# Computed substitutions in a helical minibinder against a DUF1801 domain-containing protein

## Target and site

The target was a bacterial DUF1801 domain-containing protein; DUF denotes a domain of unknown function. No experimental measurements were used: structures and binding effects alike are computational predictions.

Target sequence: MATSDFGRSFEQLREILRPYEDRLLLKVDAAGAYALHAPFSAKWRRELYFAGTEITKSYVSFHLMPVYMFPDLLSGIPAELKKRMQGKSCFNFKRVEPNLFGMLTELTRRSFERMGAEGWLLPEMPDARLLDVVLGTEG

Starting binder, a 68-residue minibinder: DEEEAEEEDEAELREMLDILRDFKRELERARASSSSAASSRVRELRMMIDVMKYDIPFFLRYRKYRHQ

Predicted starting complex, target first:
């Protein structure tokens, strides 16, 4: 019974993230835990956490780092999704919530695009010297 | 083996803490300056520190999955 509720929620939340596997780094792919990281960045000297989902004792969590960094991404999200937030970037669920998971799908897409627009996820372009100036990595 | 994996995890954690410490030191230097360029750098460093504070707990949280 608990496996059915939390397991199905986890699987669906993981499916929100799976489309990004070819553009991000899969760091955790375990029973009940899944996490993607951004590619290595010289600015951060790390492969920063991007998003993930995990079964805990009391709920299934969905963590989305970009909304922590850019809280304006949360502007205008429906109150019912906001009610599921814990802290600044985590959403908690105890059962499958198709409407809320659809809203998370859109929020995740916007988050990924924002991280790319901020230059945190983009691969080098053919005009790398201009990109270096824009990203502030001119040395 | 498990001992080598644990040593790599500890070294990675130490590196993350060193990066965080370096950012905090740089922030203090930027705060000591009164220039407008320093103000922009202060905002950037505060974001970078916040990102590291987010990343370190997730690294620690996910170590258990590496041992399963």
């Amino acid at each position: 019974m608990a496996t059915s509720d939390f397991g199905r929620s986890f699987e669906q939340l993981r499916e929100i993230l799976r489309p990004y596997e070819d553009r991000l780094l899969l760091k955790v792919d375990a029973a009940g835990a899944y996490a993607l990281h951004a590619p290595f960045s010289a600015k951060w000297r790390r492969e920063l956490y991007f998003a993930g989902t995990e079964i805990t004792k009391s709920y299934v969590s969905f963590h989305l780092m970009p909304v922590y960094m850019f809280p304006d991404l949360l502007s205008g999200i429906p109150a019912e999704l906001k009610k599921r937030m814990q802290g600044k970037s985590c959403f908690n669920f105890k059962r499958v919530e198709p409407n809320l998971f659809g809203m998370l799908t859109e929020l995740t897409r916007r988050s990924f695009e924002r991280m790319g627009a901020e230059g945190w996820l983009l691969p080098e372009m053919p005009d790398a010297r201009l990109l270096d100036v824009v990203l502030g990595t001119e040395g | 083996d498990e001992e080598e994996a644990e040593e790599e995890d500890e070294a990675e954690l130490r590196e993350m803490l060193d990066i965080l410490r370096d950012f905090k030191r740089e922030l203090e230097r930027a705060r000591a300056s009164s220039s407008s360029a320093a103000s922009s750098r202060v905002r950037e460093l505060r974001m970078m520190i916040d990102v590291m504070k987010y990343d370190i707990p997730f690294f620690l949280r996910y170590r258990k999955y590496r041992h399963q």

The site combined several surfaces of the target. Its loops supplied the basic residues Lys43, Arg45 and Arg46, together with Trp44, Leu48, Tyr49, Phe70 and Trp120. Strands contributed Val28, Ala33, Ala35, Glu54 and His63, and a helix contributed Met65, Tyr68 and Met69.

In the starting model, helix 1 of the binder used Glu12 and Asp22 to form salt bridges with the target's Arg46 and Arg45, while Met16 and Ile19 lay against the same arginines. Helix 2 made most of the interface. Its Glu44 paired with target Lys43, Asp55 with Arg46, and Arg61 and Lys64 with Glu54. Between these charges, Met47, Val51, Phe58, Tyr62 and Tyr65 covered the less polar surface.

## Step 1: Met47 to Phe and Phe58 to Leu

These paired helix 2 substitutions were predicted to be beneficial against the starting design, and both were carried forward. Met47 had touched only the target's Trp120; Phe47 reached Trp44, Met69, Phe70 and Trp120. Leu58 kept the contacts of Phe58 with Tyr49 and His63. The wider apolar contact at position 47 may have helped, but the two effects were not separated.

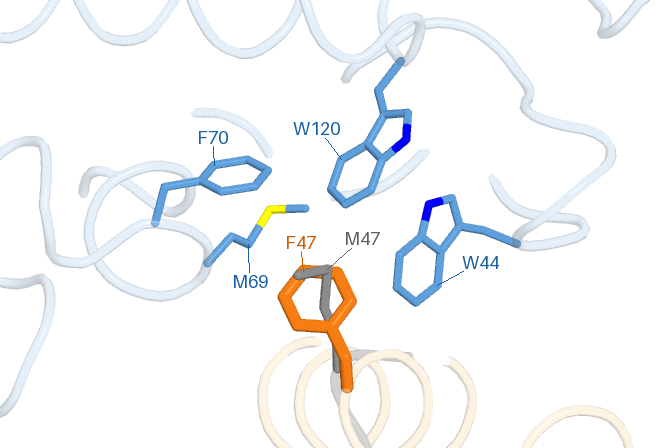
Met47 to Phe, with the old side chain gray, the new one orange and target residues Trp44, Met69, Phe70 and Trp120 blue. Throughout, dashed lines are the polar contacts of just the one model drawn; the text counts only contacts that most of the models share.

## Step 2: Phe47 to Val and Lys64 to Glu

Predicted affinity fell with this pair, and the running best was kept. Val47 touched only the target's Tyr68, losing all four contacts of Phe47. Glu64 no longer had the marginal contact that Lys64 made with target Glu54. Binder Asp55 also lost its contacts with Leu48 and the Tyr49 backbone. A likely reason is the shorter reach of valine, although placing a second acid near Glu54 could also have contributed.

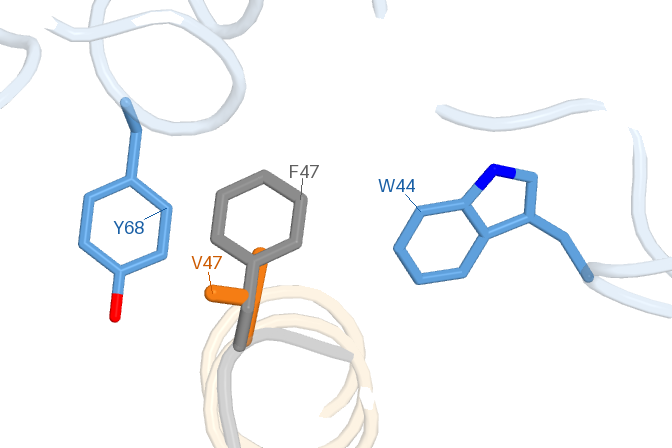
Phe47 to Val, with the old binder laid onto the new pose and target residues Trp44 and Tyr68 shown.

## Step 3: Phe47 to Tyr and Tyr54 to Phe

The combination was predicted to be neutral, so the running best did not change. Tyr47 kept Met69 and Trp120 and gained Tyr68, but lost Trp44 and Phe70. Phe54 exchanged the contacts of Tyr54 with target Met65, Tyr68 and Ser89 for Tyr49 and His63. The binder also shifted, bringing Phe23 and Glu44 against Trp44 while Val51 left it. Gains and losses may have roughly balanced.

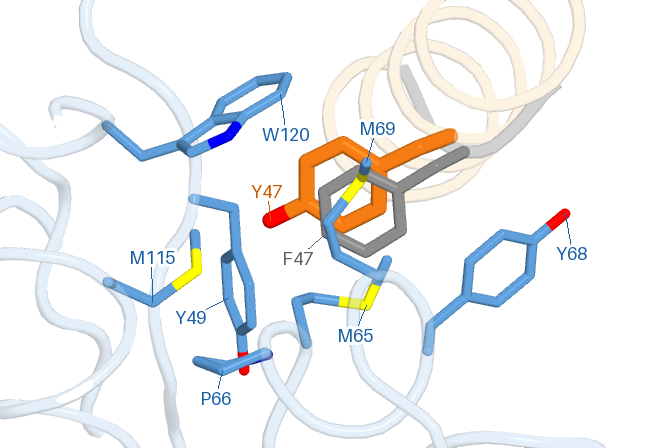
Phe47 to Tyr, with the old binder laid onto the new pose beside target residues including Tyr68, Met69 and Trp120.

## Step 4: Phe47 to Leu

Tested alone, this substitution was computed to leave affinity about the same, and Phe47 stayed in the running best. Leu47 retained contact with the target's Met69 but not with Trp44, Phe70 or Trp120. Nearby, binder Glu44 gained contact with Lys43. Leucine is still apolar and fairly large, which may be why the smaller set of contacts was tolerated.

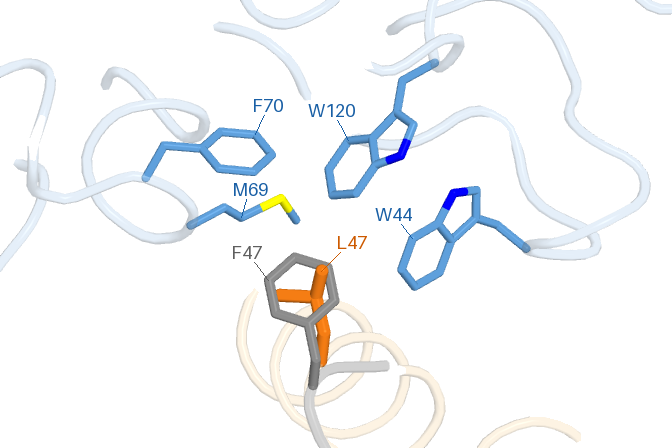
Phe47 to Leu, with target residues Trp44, Met69, Phe70 and Trp120.

## Step 5: Asp55 to Leu

No clear change in affinity was predicted, and Asp55 was retained. In helix 2, Asp55 had formed a salt bridge with the target's Arg46, touched Leu48 and hydrogen-bonded through its side chain to the Tyr49 backbone. Leu55 gave these up and lay against Met65 instead. The new apolar contact may have offset the lost polar ones.

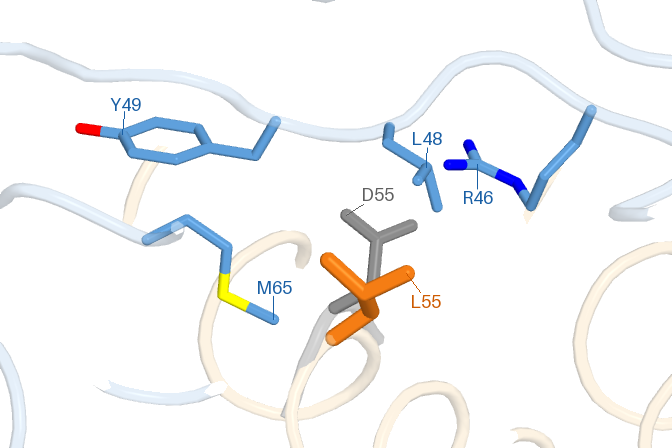
Asp55 to Leu, with target residues Arg46, Leu48, Tyr49 and Met65.

## Step 6: Val51 to Phe

This single substitution was predicted to be deleterious and was not kept. Val51, in the middle of helix 2, had touched the target's Trp44, Leu48 and Met69. Phe51 held all three and added Met65, yet neighboring Asp55 lost its contacts with Leu48 and the Tyr49 backbone. The larger ring may have crowded the surrounding interface, so added contact did not translate into better predicted binding.

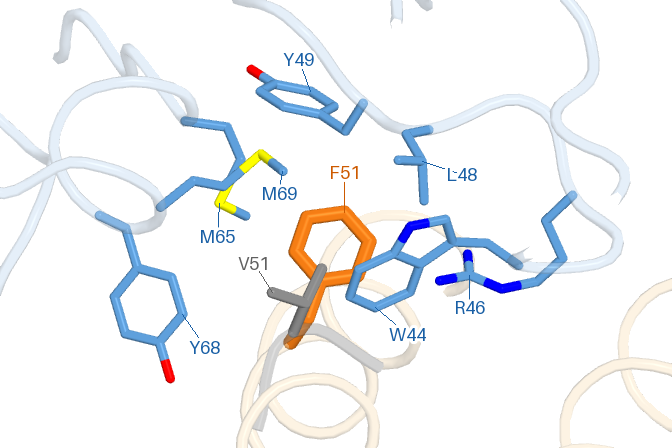
Val51 to Phe, with target residues including Trp44, Leu48, Met65 and Met69.

## Step 7: Asp55 to Glu

The longer acid was predicted to be neutral, and the running best again kept Asp55. Glu55 preserved the side-chain hydrogen bond to the target's Tyr49 backbone and the contact with Leu48. It added contact with Tyr49 itself but lost the salt bridge with Arg46. The preserved polar contact may have compensated for the missing charge pair.

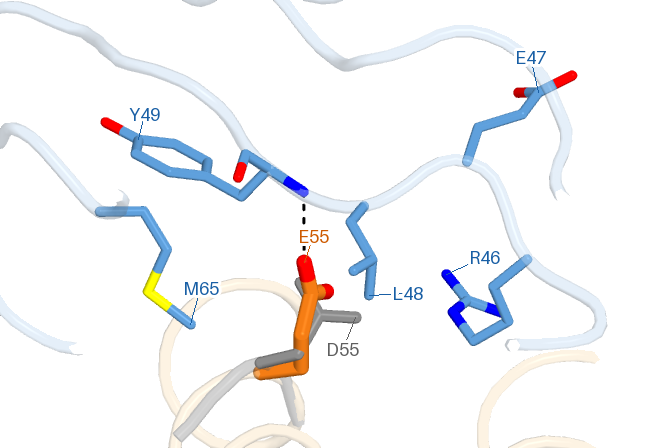
Asp55 to Glu, with target residues including Arg46, Leu48 and Tyr49.

## Step 8: Val51 to Gly and Gln68 to Glu

This pair was computed to be unfavorable, and neither substitution was kept. Gly51 made only marginal contact with the target's Tyr49 and Met65, in place of the firm contacts of Val51. At the binder's C-terminal end, position 68 lost a slight touch on Ala30. The pose shifted, and the Glu12 salt bridge with Arg46 disappeared. Glycine's missing side chain probably left the center of helix 2 underfilled.

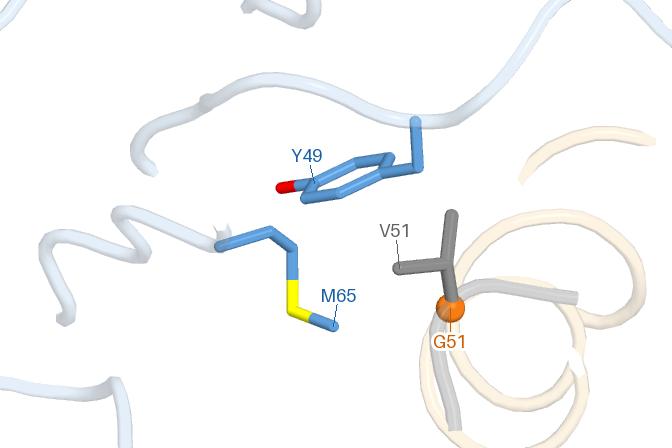
Val51 to Gly, with the old binder laid onto the new pose and target residues Tyr49 and Met65 shown.

## Step 9: Met16 to Trp and Glu44 to Gln

Predicted affinity fell again, leaving the running best in place. On helix 1, Trp16 still lay against the target's Arg46, as Met16 had. On helix 2, Gln44 made only slight contact with Lys43, where Glu44 had formed a salt bridge. Loss of that charge pair is a plausible cause, but the bulky tryptophan was not tested separately.

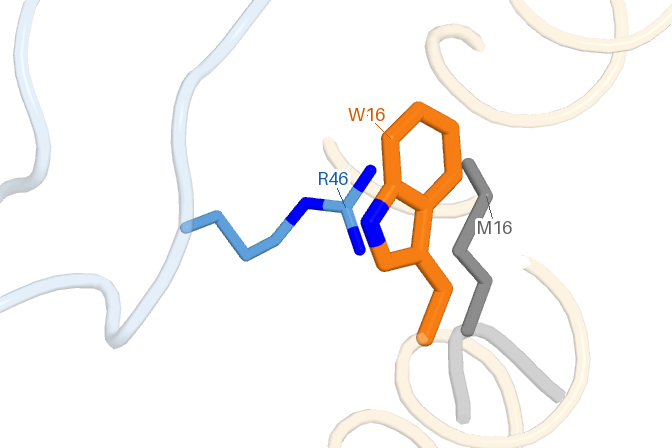
Met16 to Trp, with target residue Arg46.

## Step 10: Asp55 to Arg

Here the predicted loss was large, and the substitution was rejected. Asp55 had paired with the target's Arg46, touched Leu48 and bonded to the Tyr49 backbone. With Arg55, the model did not settle on a dependable arrangement, so replacement contacts could not be read. Putting a positive charge near Arg46 probably caused repulsion; neither leucine nor glutamate at this position had introduced that problem.

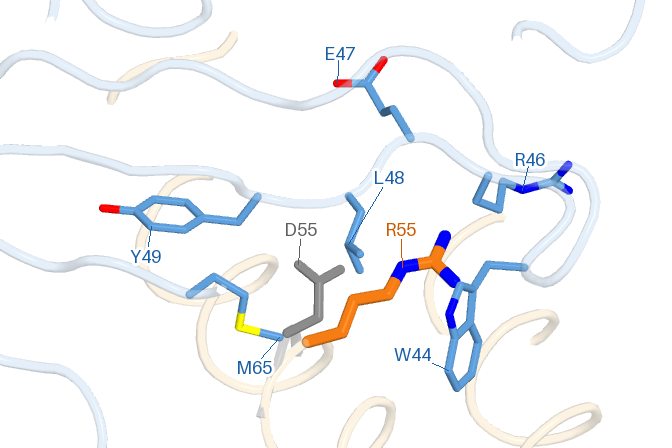
Asp55 to Arg, with target residues including Arg46, Leu48 and Tyr49.

## Step 11: Phe23 to Tyr and Leu58 to Met

Together these substitutions were predicted to be neutral and were not carried forward. On helix 1, Phe23 had only grazed the target's Lys43 and Trp44; the Tyr23 side chain formed a hydrogen bond to the Lys43 backbone. Met58 kept the contacts of Leu58 with Tyr49 and His63. Elsewhere, Tyr54 lost its hydrogen bond to Ser89. The similar apolar character of leucine and methionine fits the small effect.

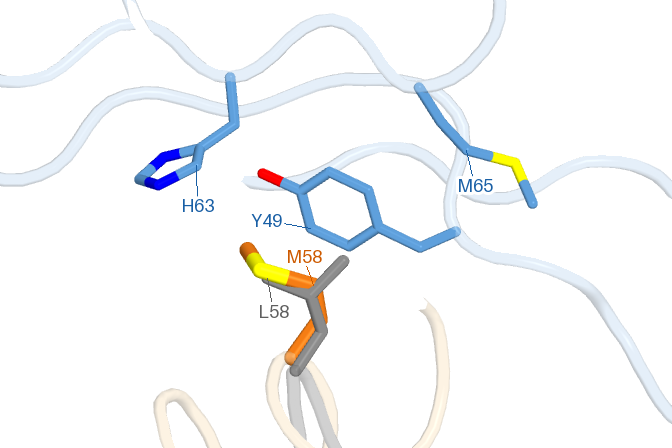
Leu58 to Met, with target residues Tyr49, His63 and Met65.

## Step 12: Glu7 to Ala

This helix 1 substitution was predicted to be beneficial, and Ala7 entered the running best. Neither Glu7 nor Ala7 had a steady contact with the target. The change seen at the interface was in helix 2, where Tyr54 gained contact with His63 and a hydrogen bond to it. How a substitution away from the interface would produce that gain is not explained by the contacts.

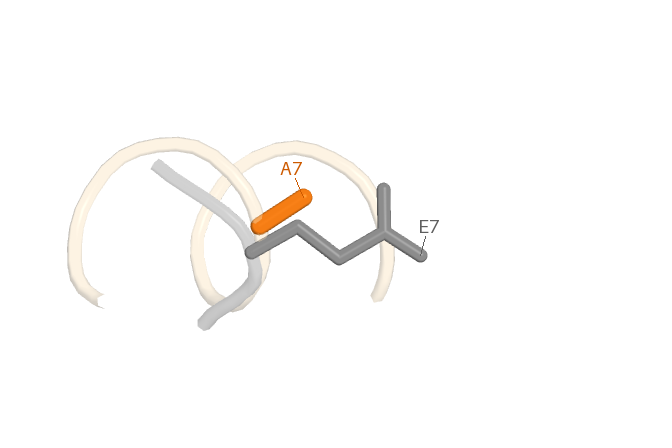
Glu7 to Ala, with no target residue close enough to be drawn.

## Step 13: Glu15 to Lys and Met48 to Gln

The pair was computed to be unfavorable, so the running best stood. Lys15 lost the marginal contact of Glu15 with the target's Arg45. Gln48 kept Trp44 and gained a hydrogen bond to Arg46, but gave up Lys43. Helix 1 also lost the Glu12 salt bridge and the Met16 and Ile19 contacts with Arg46. Adding a positive charge beside a basic surface may have weakened this side, though the substitutions were not separated.

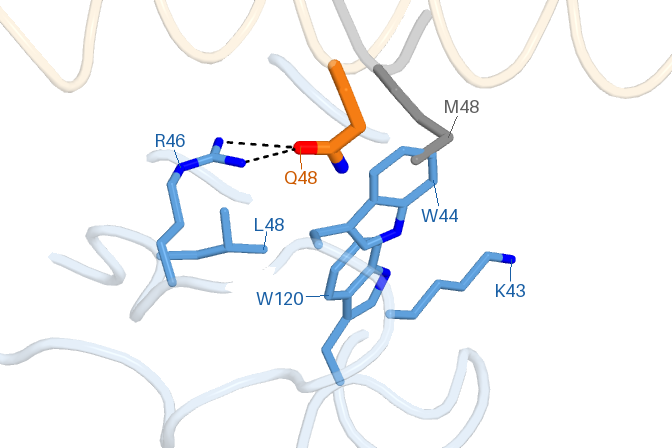
Met48 to Gln, with target residues including Lys43, Trp44 and Arg46.

## Step 14: Ser39 to Arg and Tyr54 to Glu

Predicted affinity rose, and both helix 2 substitutions were carried forward. Position 39 had no steady target contact before or after. Tyr54 had hydrogen-bonded to the target's His63 and Ser89 and touched His63, Met65 and Tyr68; Glu54 kept only Met65 and Tyr68. The contacts therefore do not account for the gain, and neither substitution can be credited alone.

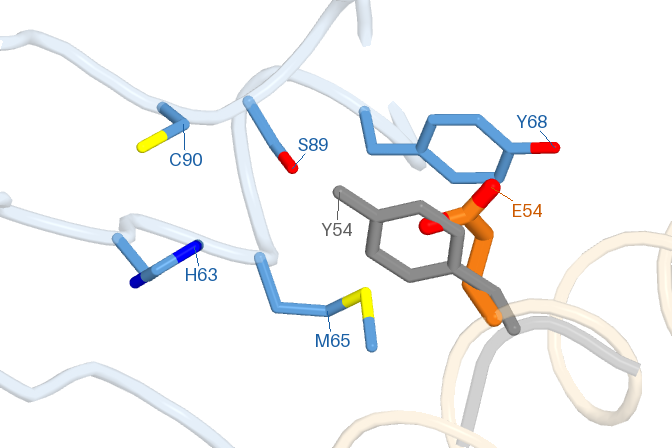
Tyr54 to Glu, with target residues including His63, Met65, Tyr68 and Ser89.

## Step 15: Asp50 to Leu and Leu58 to Arg

A large drop in affinity was predicted, and neither substitution was kept. Asp50 had touched and hydrogen-bonded to the target's Tyr68, whereas Leu50 barely met it. Arg58 kept Tyr49 but lost His63. Phe47 also moved off Phe70 and Trp120. Replacing an apolar side chain with a charged one at position 58 is a plausible cause, although Leu50 may have contributed.

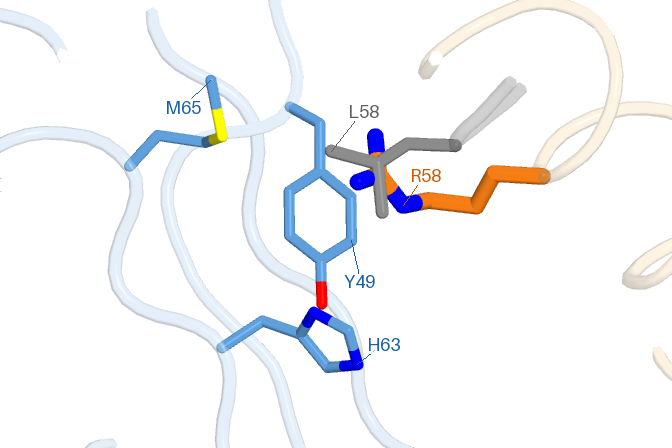
Leu58 to Arg, with target residues Tyr49, His63 and Met65.

## Step 16: Asp50 to Ala and Met52 to Ile

This helix 2 pair was predicted to be beneficial and became part of the running best. Ala50 still touched the target's Tyr68 but lacked the hydrogen bond of Asp50. Ile52 retained Trp44 and lost the contact Met52 had made with Arg46. Since the listed contacts decreased, they do not explain the improvement, and the two contributions remain unresolved.

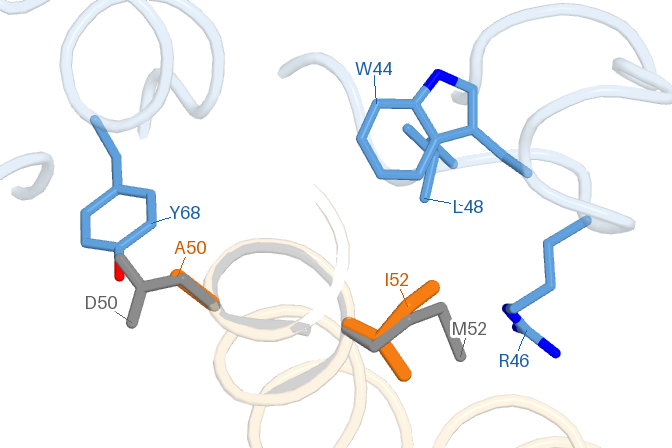
Asp50 to Ala and Met52 to Ile, with target residues Trp44, Arg46, Leu48 and Tyr68.

## Step 17: Asp1 to Ser and Tyr65 to Phe

The predicted effect was strongly deleterious, and the running best was retained. Position 1, in the N-terminal loop, had no steady target contact in either form. Near the end of helix 2, Phe65 kept the target's Val28, Ala30 and Ala33 but lost both contact with Glu54 and the hydrogen bond made by Tyr65. Losing that polar partner is the likelier reason, though the pair was tested together.

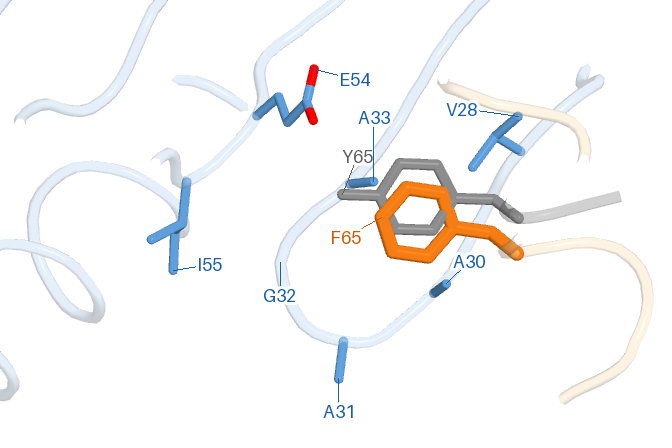
Tyr65 to Phe, with target residues including Val28, Ala30, Ala33 and Glu54.

## Step 18: Ser33 to Ala and Ser40 to Arg

Predicted affinity fell, and both serines were kept. Ser33 lay in the loop between the helices and Ser40 in helix 2; neither they nor their replacements had steady target contacts. Tyr62 gained contact with the target's Ala33 and Glu54, while Phe47 lost Phe70. These mixed changes do not clearly explain the result.

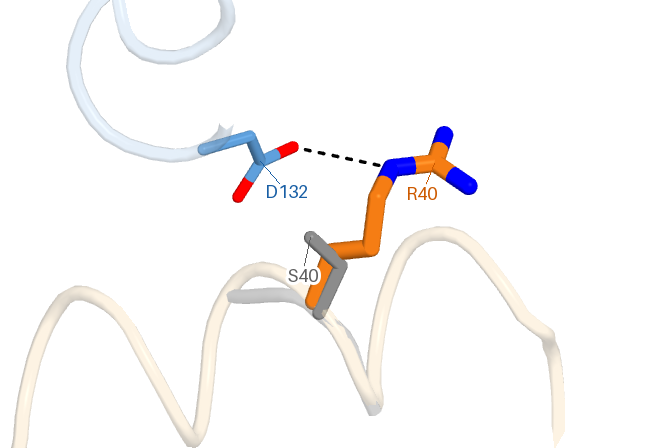
Ser40 to Arg, with the old binder laid onto the new pose and target residue Asp132 shown.

## Step 19: Ser33 to Ala and Tyr65 to Phe

This combination was computed to be highly unfavorable and was not adopted. Ala33 in the binder loop again had no steady target contact. Phe65 kept the target's Ala33 and Glu54 but lost Val28, Ala30 and the hydrogen bond to Glu54; binder Lys64 also lost its salt bridge with Glu54. The missing tyrosine hydroxyl is a plausible cause, as it was when the same substitution accompanied Asp1 to Ser.

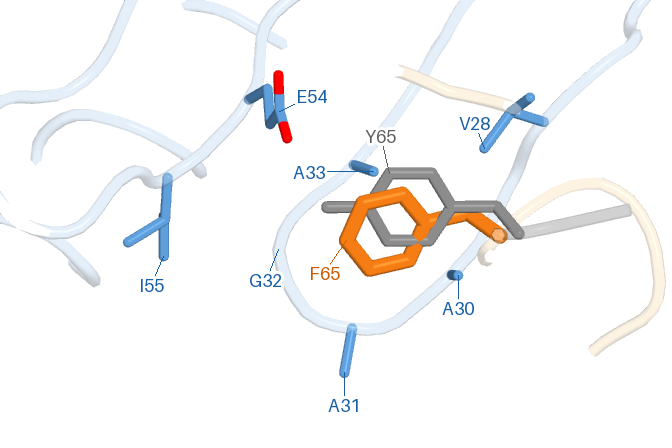
Tyr65 to Phe, with target residues including Val28, Ala30, Ala33 and Glu54.

## Final design

The overall best was the design from step 16, carrying Glu7 to Ala, Ser39 to Arg, Met47 to Phe, Asp50 to Ala, Met52 to Ile, Tyr54 to Glu and Phe58 to Leu. Its predicted affinity was far better than that of the starting design, and its modelled interface was confident.

Final binder sequence: DEEEAEAEDEAELREMLDILRDFKRELERARASSSSAARSRVRELRFMIAVIKEDIPLFLRYRKYRHQ

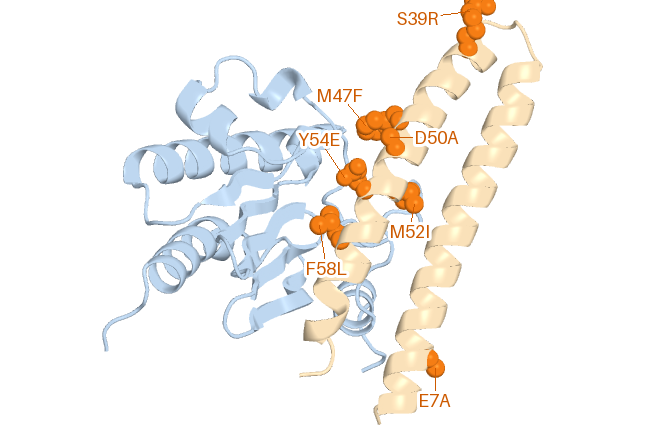
The whole final complex, with the target pale blue, the binder pale orange and side chains that differ from the start shown as orange spheres.

## What this target wants from a binder

The predictions favored a helix 2 with an apolar center and polar contacts around it. Position 47 suited a sizeable apolar or aromatic side chain facing the target's Trp44, Met69, Phe70 and Trp120: phenylalanine was retained, leucine alone was neutral, and valine fared worse in a pair. Position 51 favored valine, since both phenylalanine and, in a pair, glycine were unfavorable. Position 58 accepted leucine or methionine against Tyr49 and His63; arginine appeared in a strongly unfavorable pair.

The basic patch at Lys43, Arg45 and Arg46 favored acidic partners, modelled at Glu12, Asp22, Glu44 and Asp55. Position 55 tolerated leucine and glutamate, so its salt bridge was not essential, but arginine was strongly unfavorable. Glutamine at position 44 and lysine at position 15 each appeared in an unfavorable pair.

At the other end of helix 2, the predictions favored keeping Tyr65, which combined apolar contact with a hydrogen bond to Glu54. Phenylalanine there was strongly unfavorable in two different pairs. Arg61 and Lys64 supplied positive charge to Glu54, and glutamate at position 64 belonged to an unfavorable pair.

Contact alone was an incomplete guide. Phe51 touched more of the target yet was predicted to be worse, while the pairs that introduced Glu54 and Ala50 into the binder lost contacts yet were predicted to be better. The predictions therefore favored matching size and charge to the site over simply adding contacts.